# Shaping an antibody Fv against a bacterial cytoplasmic protein

A methionine on a strand of the target, a bacterial cytoplasmic protein, offers an antibody both a flexible, nonpolar side chain to pack against and a backbone open to hydrogen bonding. Loops and a helix complete the site.

Target sequence: MAEPTNGEIRMDAANLYREESYTDLKAGTLRKLVPVKPDGTDDPARAPVFSVATQVMTPAGILPLSGEVAGAKTLEEAVAGFSAAIKQALADLREEMEAVQRERASQIVVPGRNTPPPPPDLLMR

Starting Fv: VH: QVQLVQSGAEVKKPGSSVKVSCKASGYAFEFSLFSWVRQAPGQGLEYLGYIEGVFGNTNYNDKFKGRVTITADKSTSTAYMELSSLRSEDTAVYYCAREILLIQLGDIHVWGQGTMVTVSS VL: DVVMTQSPLSLPVTLGQPASISCRSSQSLVDSNGDTWLYWFQQRPGQSPRRLIYKVSNRASGVPDRFSGSGSGTDFTLKISRVEAEDVGVYYCMQQLHLPYTFGQGTKLEIK

Backbone model:
Amino acid sequence: MAEPTNGEIRMDAANLYREESYTDLKAGTLRKLVPVKPDGTDDPARAPVFSVATQVMTPAGILPLSGEVAGAKTLEEAVAGFSAAIKQALADLREEMEAVQRERASQIVVPGRNTPPPPPDLLMR
Amino acid sequence: QVQLVQSGAEVKKPGSSVKVSCKASGYAFEFSLFSWVRQAPGQGLEYLGYIEGVFGNTNYNDKFKGRVTITADKSTSTAYMELSSLRSEDTAVYYCAREILLIQLGDIHVWGQGTMVTVSS
Amino acid sequence: DVVMTQSPLSLPVTLGQPASISCRSSQSLVDSNGDTWLYWFQQRPGQSPRRLIYKVSNRASGVPDRFSGSGSGTDFTLKISRVEAEDVGVYYCMQQLHLPYTFGQGTKLEIK
């Protein structure tokens, strides 16, 4: 049973992970989240989570992309799923951007490389 | 690894349109910026515009007064450039170029072989 | 539009000697993050252009180390330390900061 929070930012001791970061110095970063108990030892009752991250340079500027590697249980599987996970992260972002555009019925302004970032409500996740 | 293959040469009459294709291979199409550049005989390079695969946004050189349309088809990995209301001064080789937008791969930039478009009466 | 001005437009060079090409932009090519968006391209006779240098000084993959780029702001230089026969062609600078992107006029390099 979770107690109501008083607006304080608190870390959930029951949901701790040790982060391991892997990169090929080229395509991007793969992060392995290894579940741990509050004392820092491995928690075998929970499965590891893999996520991917990369950066895209558009005429509008740098766009970070990240997402979970669905179904990956090992590092080898996560590496094999890296490309698909990045493509899915882009597809999800496109869907979010299209939903924001429909809701606001407004023209999207695409900034140049030397243009200030768009307002946050145009980039809603 | 990454290649661009363009459609063949075309001979067109003034007032007509031409659509040049640019088939891409290699990296995922979405992470590309496709540029179109032309070169009239004996002349330098002139930028026409781009389409980027991330959001599908385009930009066009206003010199062409809306005669240029750049599109892309992800399902066939093909970018297109259409130039309408052709004039004799549009006679040129038309190139597509692809830049891979993933920052850590940042030096991948390739050109197609060019497509000669001749506009003559 | 940003005007890119190259000098010289014709560059005859003795085989094995250095060559230098200047490029000047009508506006700064430095973005708000401090990156400079100046590129160099080579077009050999009868071929498509290829990228030699990206962001002022970085050689593209497969470009020999005799090619180097330098400069800042609005003034840029491409140098070839020892010209070889395969270097014959036209060299273009290009800016990719201000839309529309623009090229210099080209510098035709020839062996004397």

All structures and binding effects here are computed rather than measured, and may be mistaken. Numbering is sequential along each chain; binder residues carry VH or VL, and the rest belong to the target.

In the starting design, the initial running best, CDR-H3 pairs backbone to backbone with the strand: VH L101 with the methionine, M57, and VH I103 with Q55. CDR-H1 meets the helix around L90, while CDR-H2 hydrogen-bonds to R94. The light chain reaches M57, R113 and N114.

## The nonpolar patch and the strand

After VH F31S and VH E99R, the binder is predicted to hold the target more loosely than the running best does. VH F31, in CDR-H1, rests against V56, L65, I86 and L90, whereas VH E99, in CDR-H3, has no steady partner. Neither replacement can be placed reliably. Serine is probably too small and polar for this patch, although the charge reversal may also contribute.

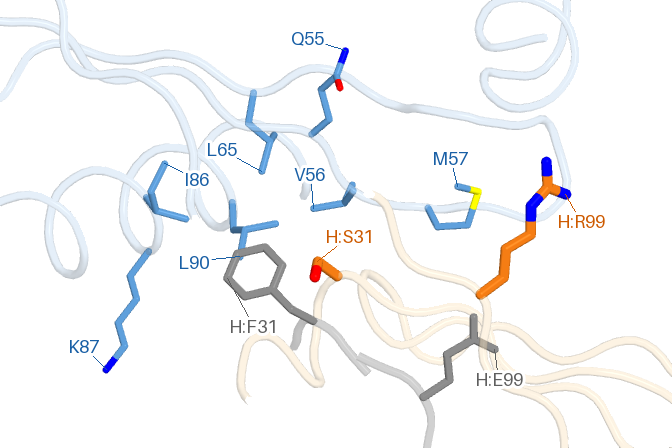
VH F31S and VH E99R near target V56, L65, I86 and L90, with old side chains gray, new ones orange and target residues blue. The close-ups each come from a single predicted structure, whose polar contacts are dashed; a bond that most other predictions lack is treated as absent in the text.

The computed outcome of VH F31L with VL S32R is a complex of about unchanged stability. The model leaves open whether leucine covers the same patch, or whether the CDR-L1 arginine keeps serine's backbone hydrogen bond to N114. Leucine may preserve enough nonpolar surface, but neither edit is kept.

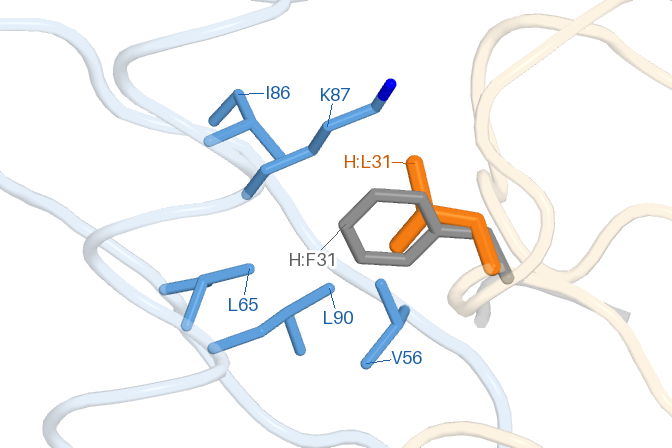
VH F31L beside target V56, L65, I86 and L90.

Once VH L101D and VH L102I are made in CDR-H3, the binder is expected to bind more loosely. VH L101 originally lies against V56 and M57, and VH L102 against T54; their replacements have no dependable position. Burying a charged aspartate among nonpolar groups seems a likelier cost than exchanging leucine for its isomer.

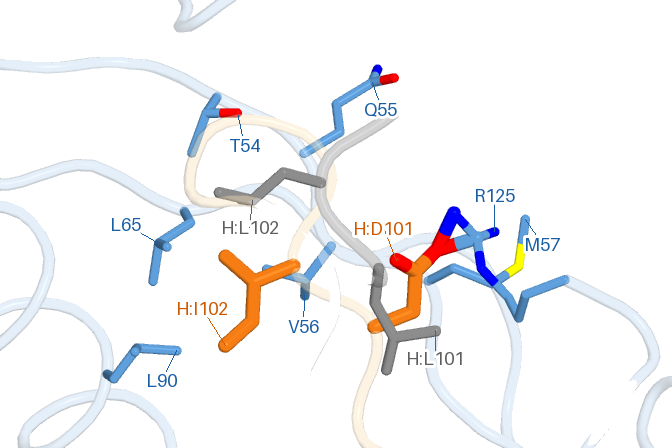
VH L101D and VH L102I with target T54, Q55, V56 and M57.

VH L102N with VH Q104W appears detrimental to predicted binding. The old side chains touch T54 and the loop residue K26, respectively, and the new arrangement is uncertain. Either lost nonpolar packing or crowding by tryptophan could be responsible.

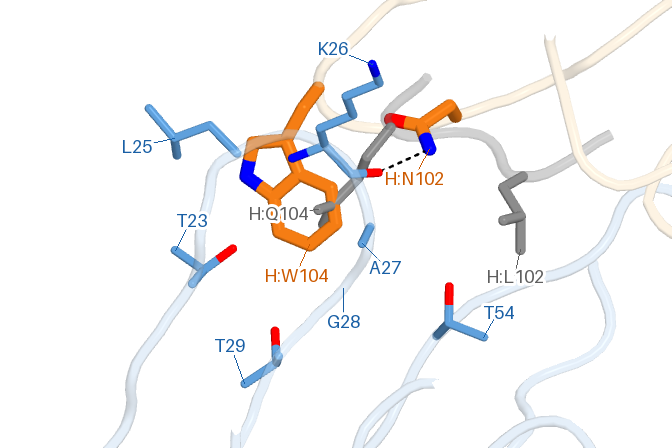
VH L102N and VH Q104W near target K26, A27 and T54.

## The light-chain flank

After VL W37Y and VL Q96E, the modelled binder holds on about as tightly as the running best does. CDR-L1 gives up tryptophan's packing against M57 and R113, and CDR-L3 loses its backbone hydrogen bond to R113. Meanwhile, VH L105 gains a backbone bond with K26. The lost contacts may be minor, or the new one may compensate.

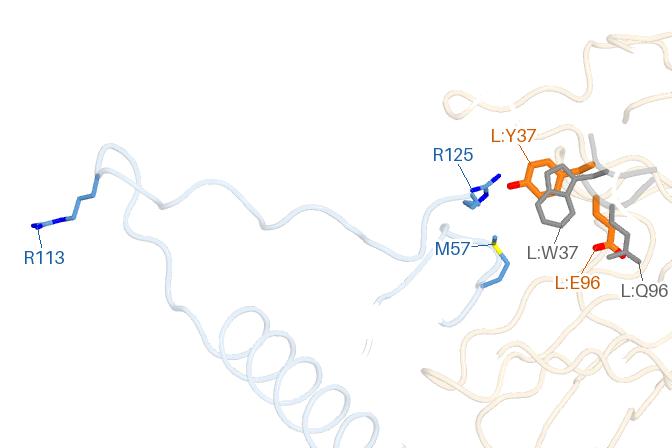
VL W37Y and VL Q96E with target M57, R113 and R125.

The predicted outcome of VL Y39D with VL Q96Y is an essentially unchanged hold on the target. VL position 39 makes no steady contact before or after. The new VL Y96 leans on R113 in place of the earlier hydrogen bond, perhaps an even exchange.

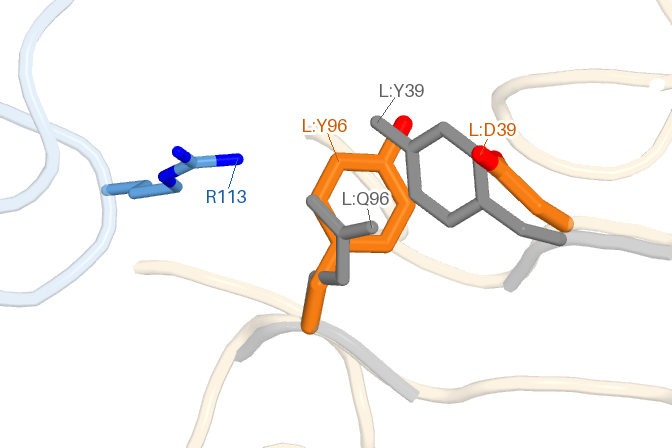
VL Y39D and VL Q96Y with target R113.

Once VL V30L and VL S32L are introduced, the binder is expected to bind much as before. Neither CDR-L1 leucine finds a lasting partner, and the bond from VL S32 to N114 disappears, suggesting that it contributes little. None of these light-chain edits is carried forward.

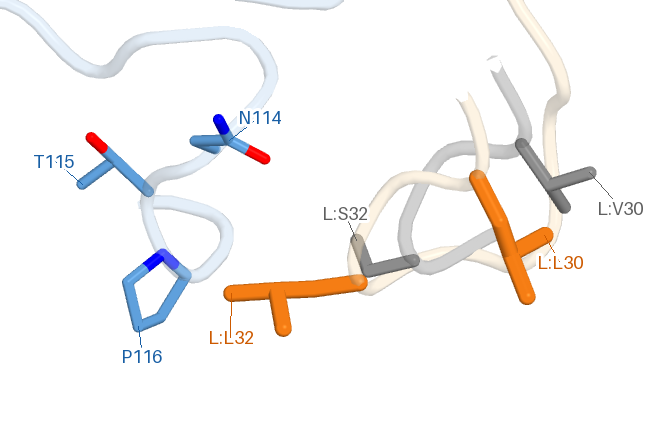
VL V30L and VL S32L near target N114, T115 and P116.

## CDR-H3 and CDR-H2 around the strand

VH L101W with VH L105Y appears, by computation, detrimental to binding. Large rings replace the leucine against V56 and M57 and the leucine against K26. Their placement is unresolved, so crowding of the strand pairing is only a possible explanation.

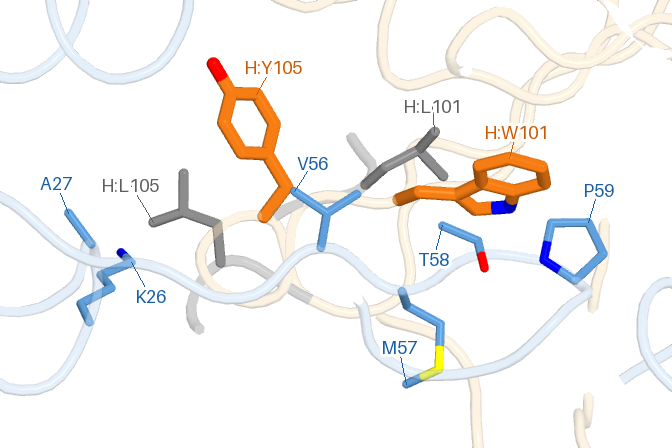
VH L101W and VH L105Y with target K26, V56 and M57.

After VH G53L and VH G106L, the binder is predicted to hold on more tightly, and this candidate becomes the running best. VH L53 retains glycine's backbone hydrogen bond to R94, while VH L106 reaches M57 where glycine had no steady contact. The Fv shifts: V56 now meets VH V54 instead of VH L101 and VH I103, and VH I103 leaves I62. Added cover for the methionine and a less flexible CDR-H2 are both plausible benefits.

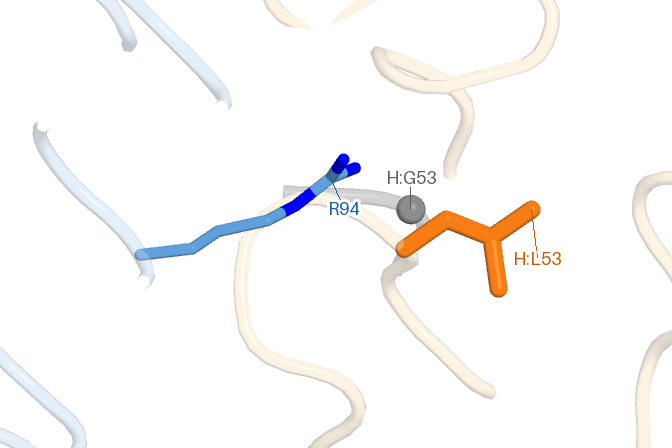
VH G53L beside target R94.

The computed outcome of VH N57S with VH Q104M is a less stable complex. VH position 57, in CDR-H2, has no steady contact either way. VH Q104 now touches K26 and G28 and hydrogen-bonds to the K26 backbone; methionine spreads along L25 through G28 but forfeits that bond. Broader packing may not repay the loss, though the serine could also matter.

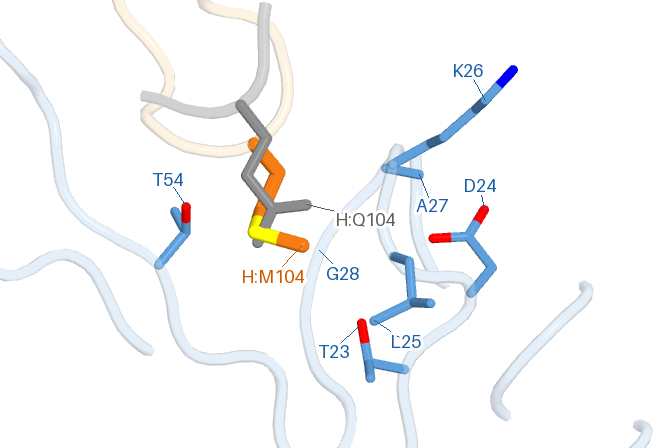
VH Q104M with target L25, K26, A27 and G28.

Once VH L101F and VH I103M are made, the binder is expected to bind far more loosely. Both original residues pair with the target's strand and pack against M57, and neither substitute settles into a trustworthy position. Bulkier or longer side chains may prevent the backbones from lining up.

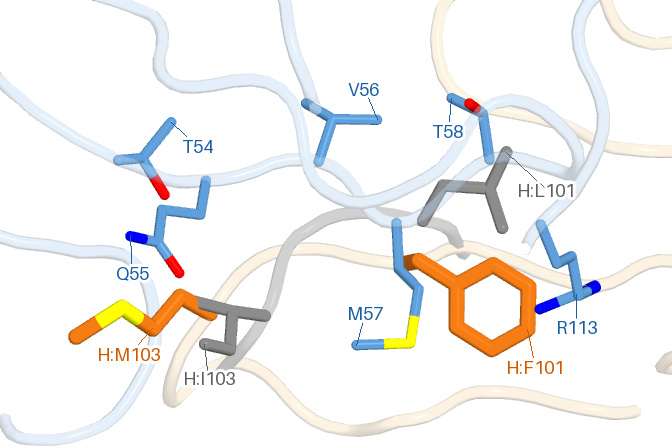
VH L101F and VH I103M along target Q55, V56 and M57.

## The target's K26 loop

VH Q104M with VL W37Y appears inconsequential for predicted binding and is not kept. Methionine touches L25 and K26 without glutamine's hydrogen bond, and tyrosine meets M124 where tryptophan met M57. The Fv moves, bringing VH I103 onto I62 but separating VH E30 from K87, and VH L33 and VH Y50 from P59. The methionine thus does not always accompany a loss; its partner edit seems to matter.

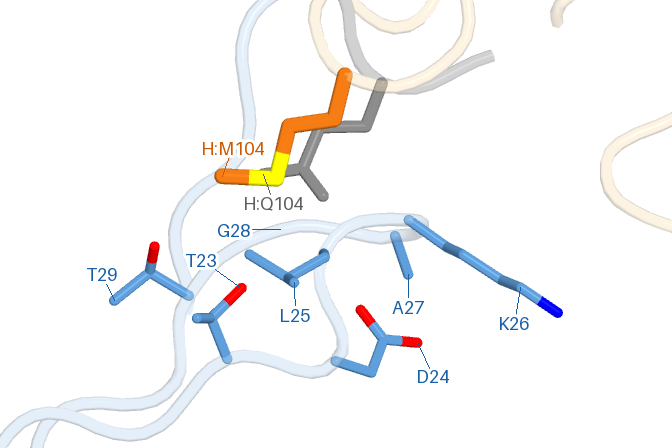
VH Q104M beside target L25, K26 and G28.

After VH Q104G and VH D107E, the modelled binder holds on more tightly, and both edits join the running best. Glycine bonds to the K26 backbone through its own backbone. Glutamate, one methylene longer than the unengaged aspartate, forms a salt bridge with K26. As the Fv shifts, VH F31 gains K87 and VH I103 loses M57. A closer approach and complementary charge may work together, but their shares cannot be separated.

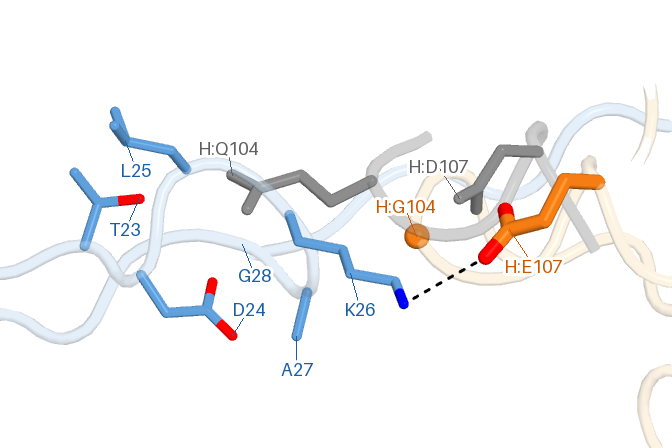
VH Q104G and VH D107E with target L25, K26 and A27.

## The helix face and the neighbouring strand

The predicted outcome of VH F55L with VH I103V is a more stable complex, which becomes the running best. In CDR-H2, phenylalanine's packing against L63 and M97 gives way to a leucine that only grazes T58, L63, R94 and M97. Valine preserves the backbone bond and packing with Q55 and restores contact with M57. A snugger fit along the strand may outweigh the lighter CDR-H2 contact, although either edit could supply the gain.

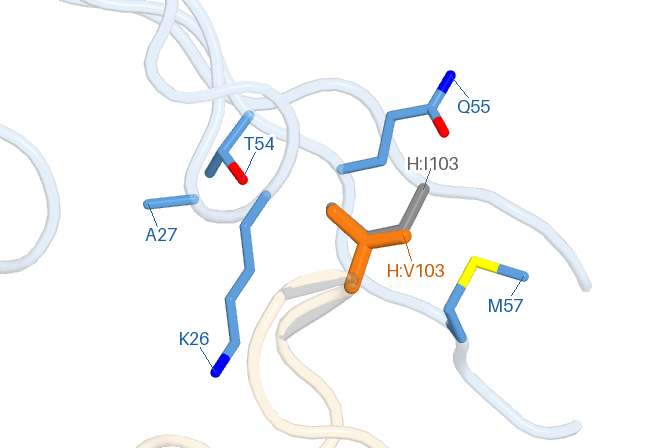
VH I103V near target T54, Q55 and M57.

Once VH L53G and VL S32T are made, the binder is expected to bind far more loosely. The backbone bond to R94 survives, and VL position 32 remains unengaged. VH V54 even gains L90, VH L55 settles against L63, and the framework residue VH K74 is no longer near the like-charged R94. These contacts do not explain the loss.

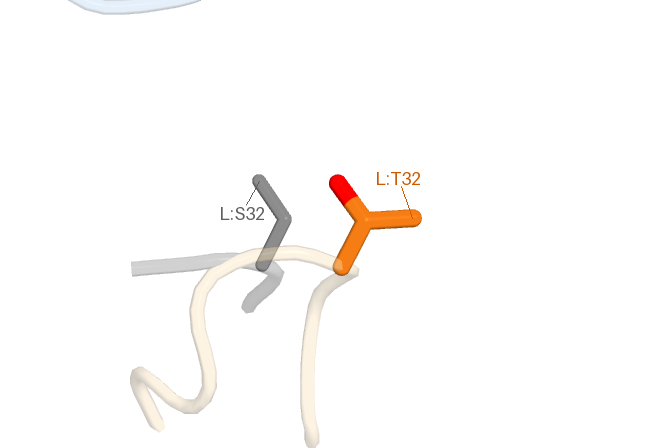
VL S32T, with no target residue close enough to be drawn.

VH L53G with VH L55F appears strongly detrimental to predicted binding. Glycine again keeps the R94 bond, and phenylalanine packs against L63, L93, M97 and L122. VH A28 gains K87 and VH G104 regains a backbone bond with K26, while VH V54 leaves V56. Both candidates that restore VH G53 fare much worse, which suggests, without isolating the edit, that leucine helps hold CDR-H2 in shape.

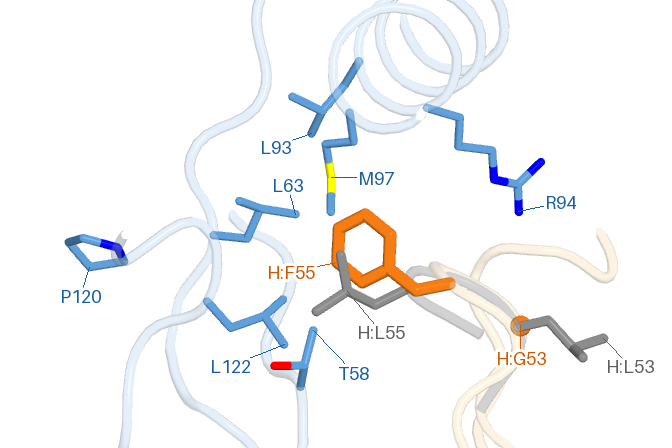
VH L53G and VH L55F with target L63, L93, R94 and M97.

After VH Y50F and VH L101F, the binder is predicted to hold on far more loosely than the running best does. VH position 50, in CDR-H2, still touches P59, and VH F101 keeps the backbone bond and packing with M57. Elsewhere, VH L106 loses M57 and VH F31 loses K87, while VH L55 gains L63 and VH L105 gains L25 and K26. The ring at VH position 101 may displace its neighbours, though the missing tyrosine hydroxyl could also count.

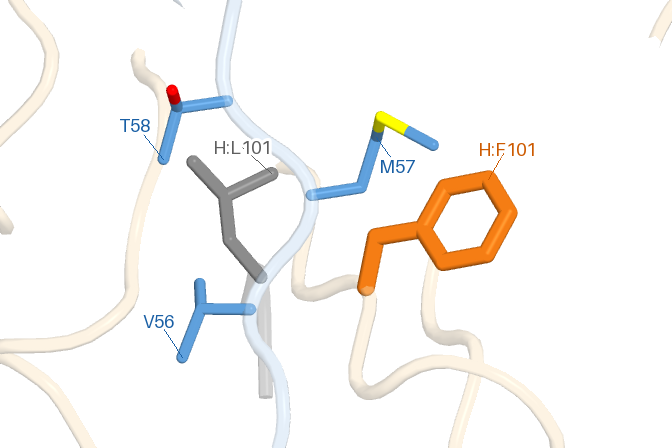
VH L101F beside target V56, M57 and T58.

## What the target asks of a binder

The overall best design carries VH G53L, VH F55L, VH I103V, VH Q104G, VH G106L and VH D107E, with VL unchanged. It is predicted to bind far better than the starting Fv, and its interface is modelled with moderate confidence.

Final Fv: VH: QVQLVQSGAEVKKPGSSVKVSCKASGYAFEFSLFSWVRQAPGQGLEYLGYIELVLGNTNYNDKFKGRVTITADKSTSTAYMELSSLRSEDTAVYYCAREILLVGLLEIHVWGQGTMVTVSS VL: DVVMTQSPLSLPVTLGQPASISCRSSQSLVDSNGDTWLYWFQQRPGQSPRRLIYKVSNRASGVPDRFSGSGSGTDFTLKISRVEAEDVGVYYCMQQLHLPYTFGQGTKLEIK

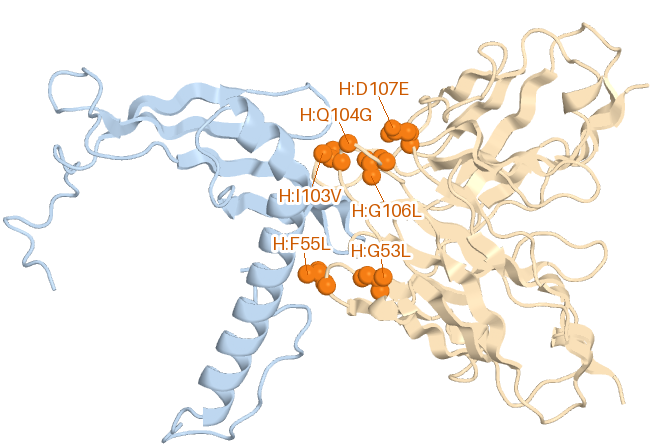
The whole final complex, with the target pale blue, the binder pale orange and side chains that differ from the start as orange spheres.

The predictions favor an interface carried by the heavy chain. CDR-H3 pairs with the backbone of Q55 and M57 and surrounds the methionine with aliphatic side chains: VH L101, VH V103 and VH L106. Beside the K26 loop, they favor a small VH G104 together with an acidic VH E107 long enough to reach the lysine.

Toward the helix, the preferred design keeps a large nonpolar residue at VH position 31, with VH E30 against K87 and L90. VH L53 and VH V54 present their backbone to R94, while VH L33 and VH Y50 cover P59.

The predictions disfavor candidates with aspartate or an aromatic ring at VH position 101, serine at VH position 31, or a return to glycine at VH position 53, and edits confined to VL make little difference. Because every edit comes with a partner, these preferences remain inferences from paired changes.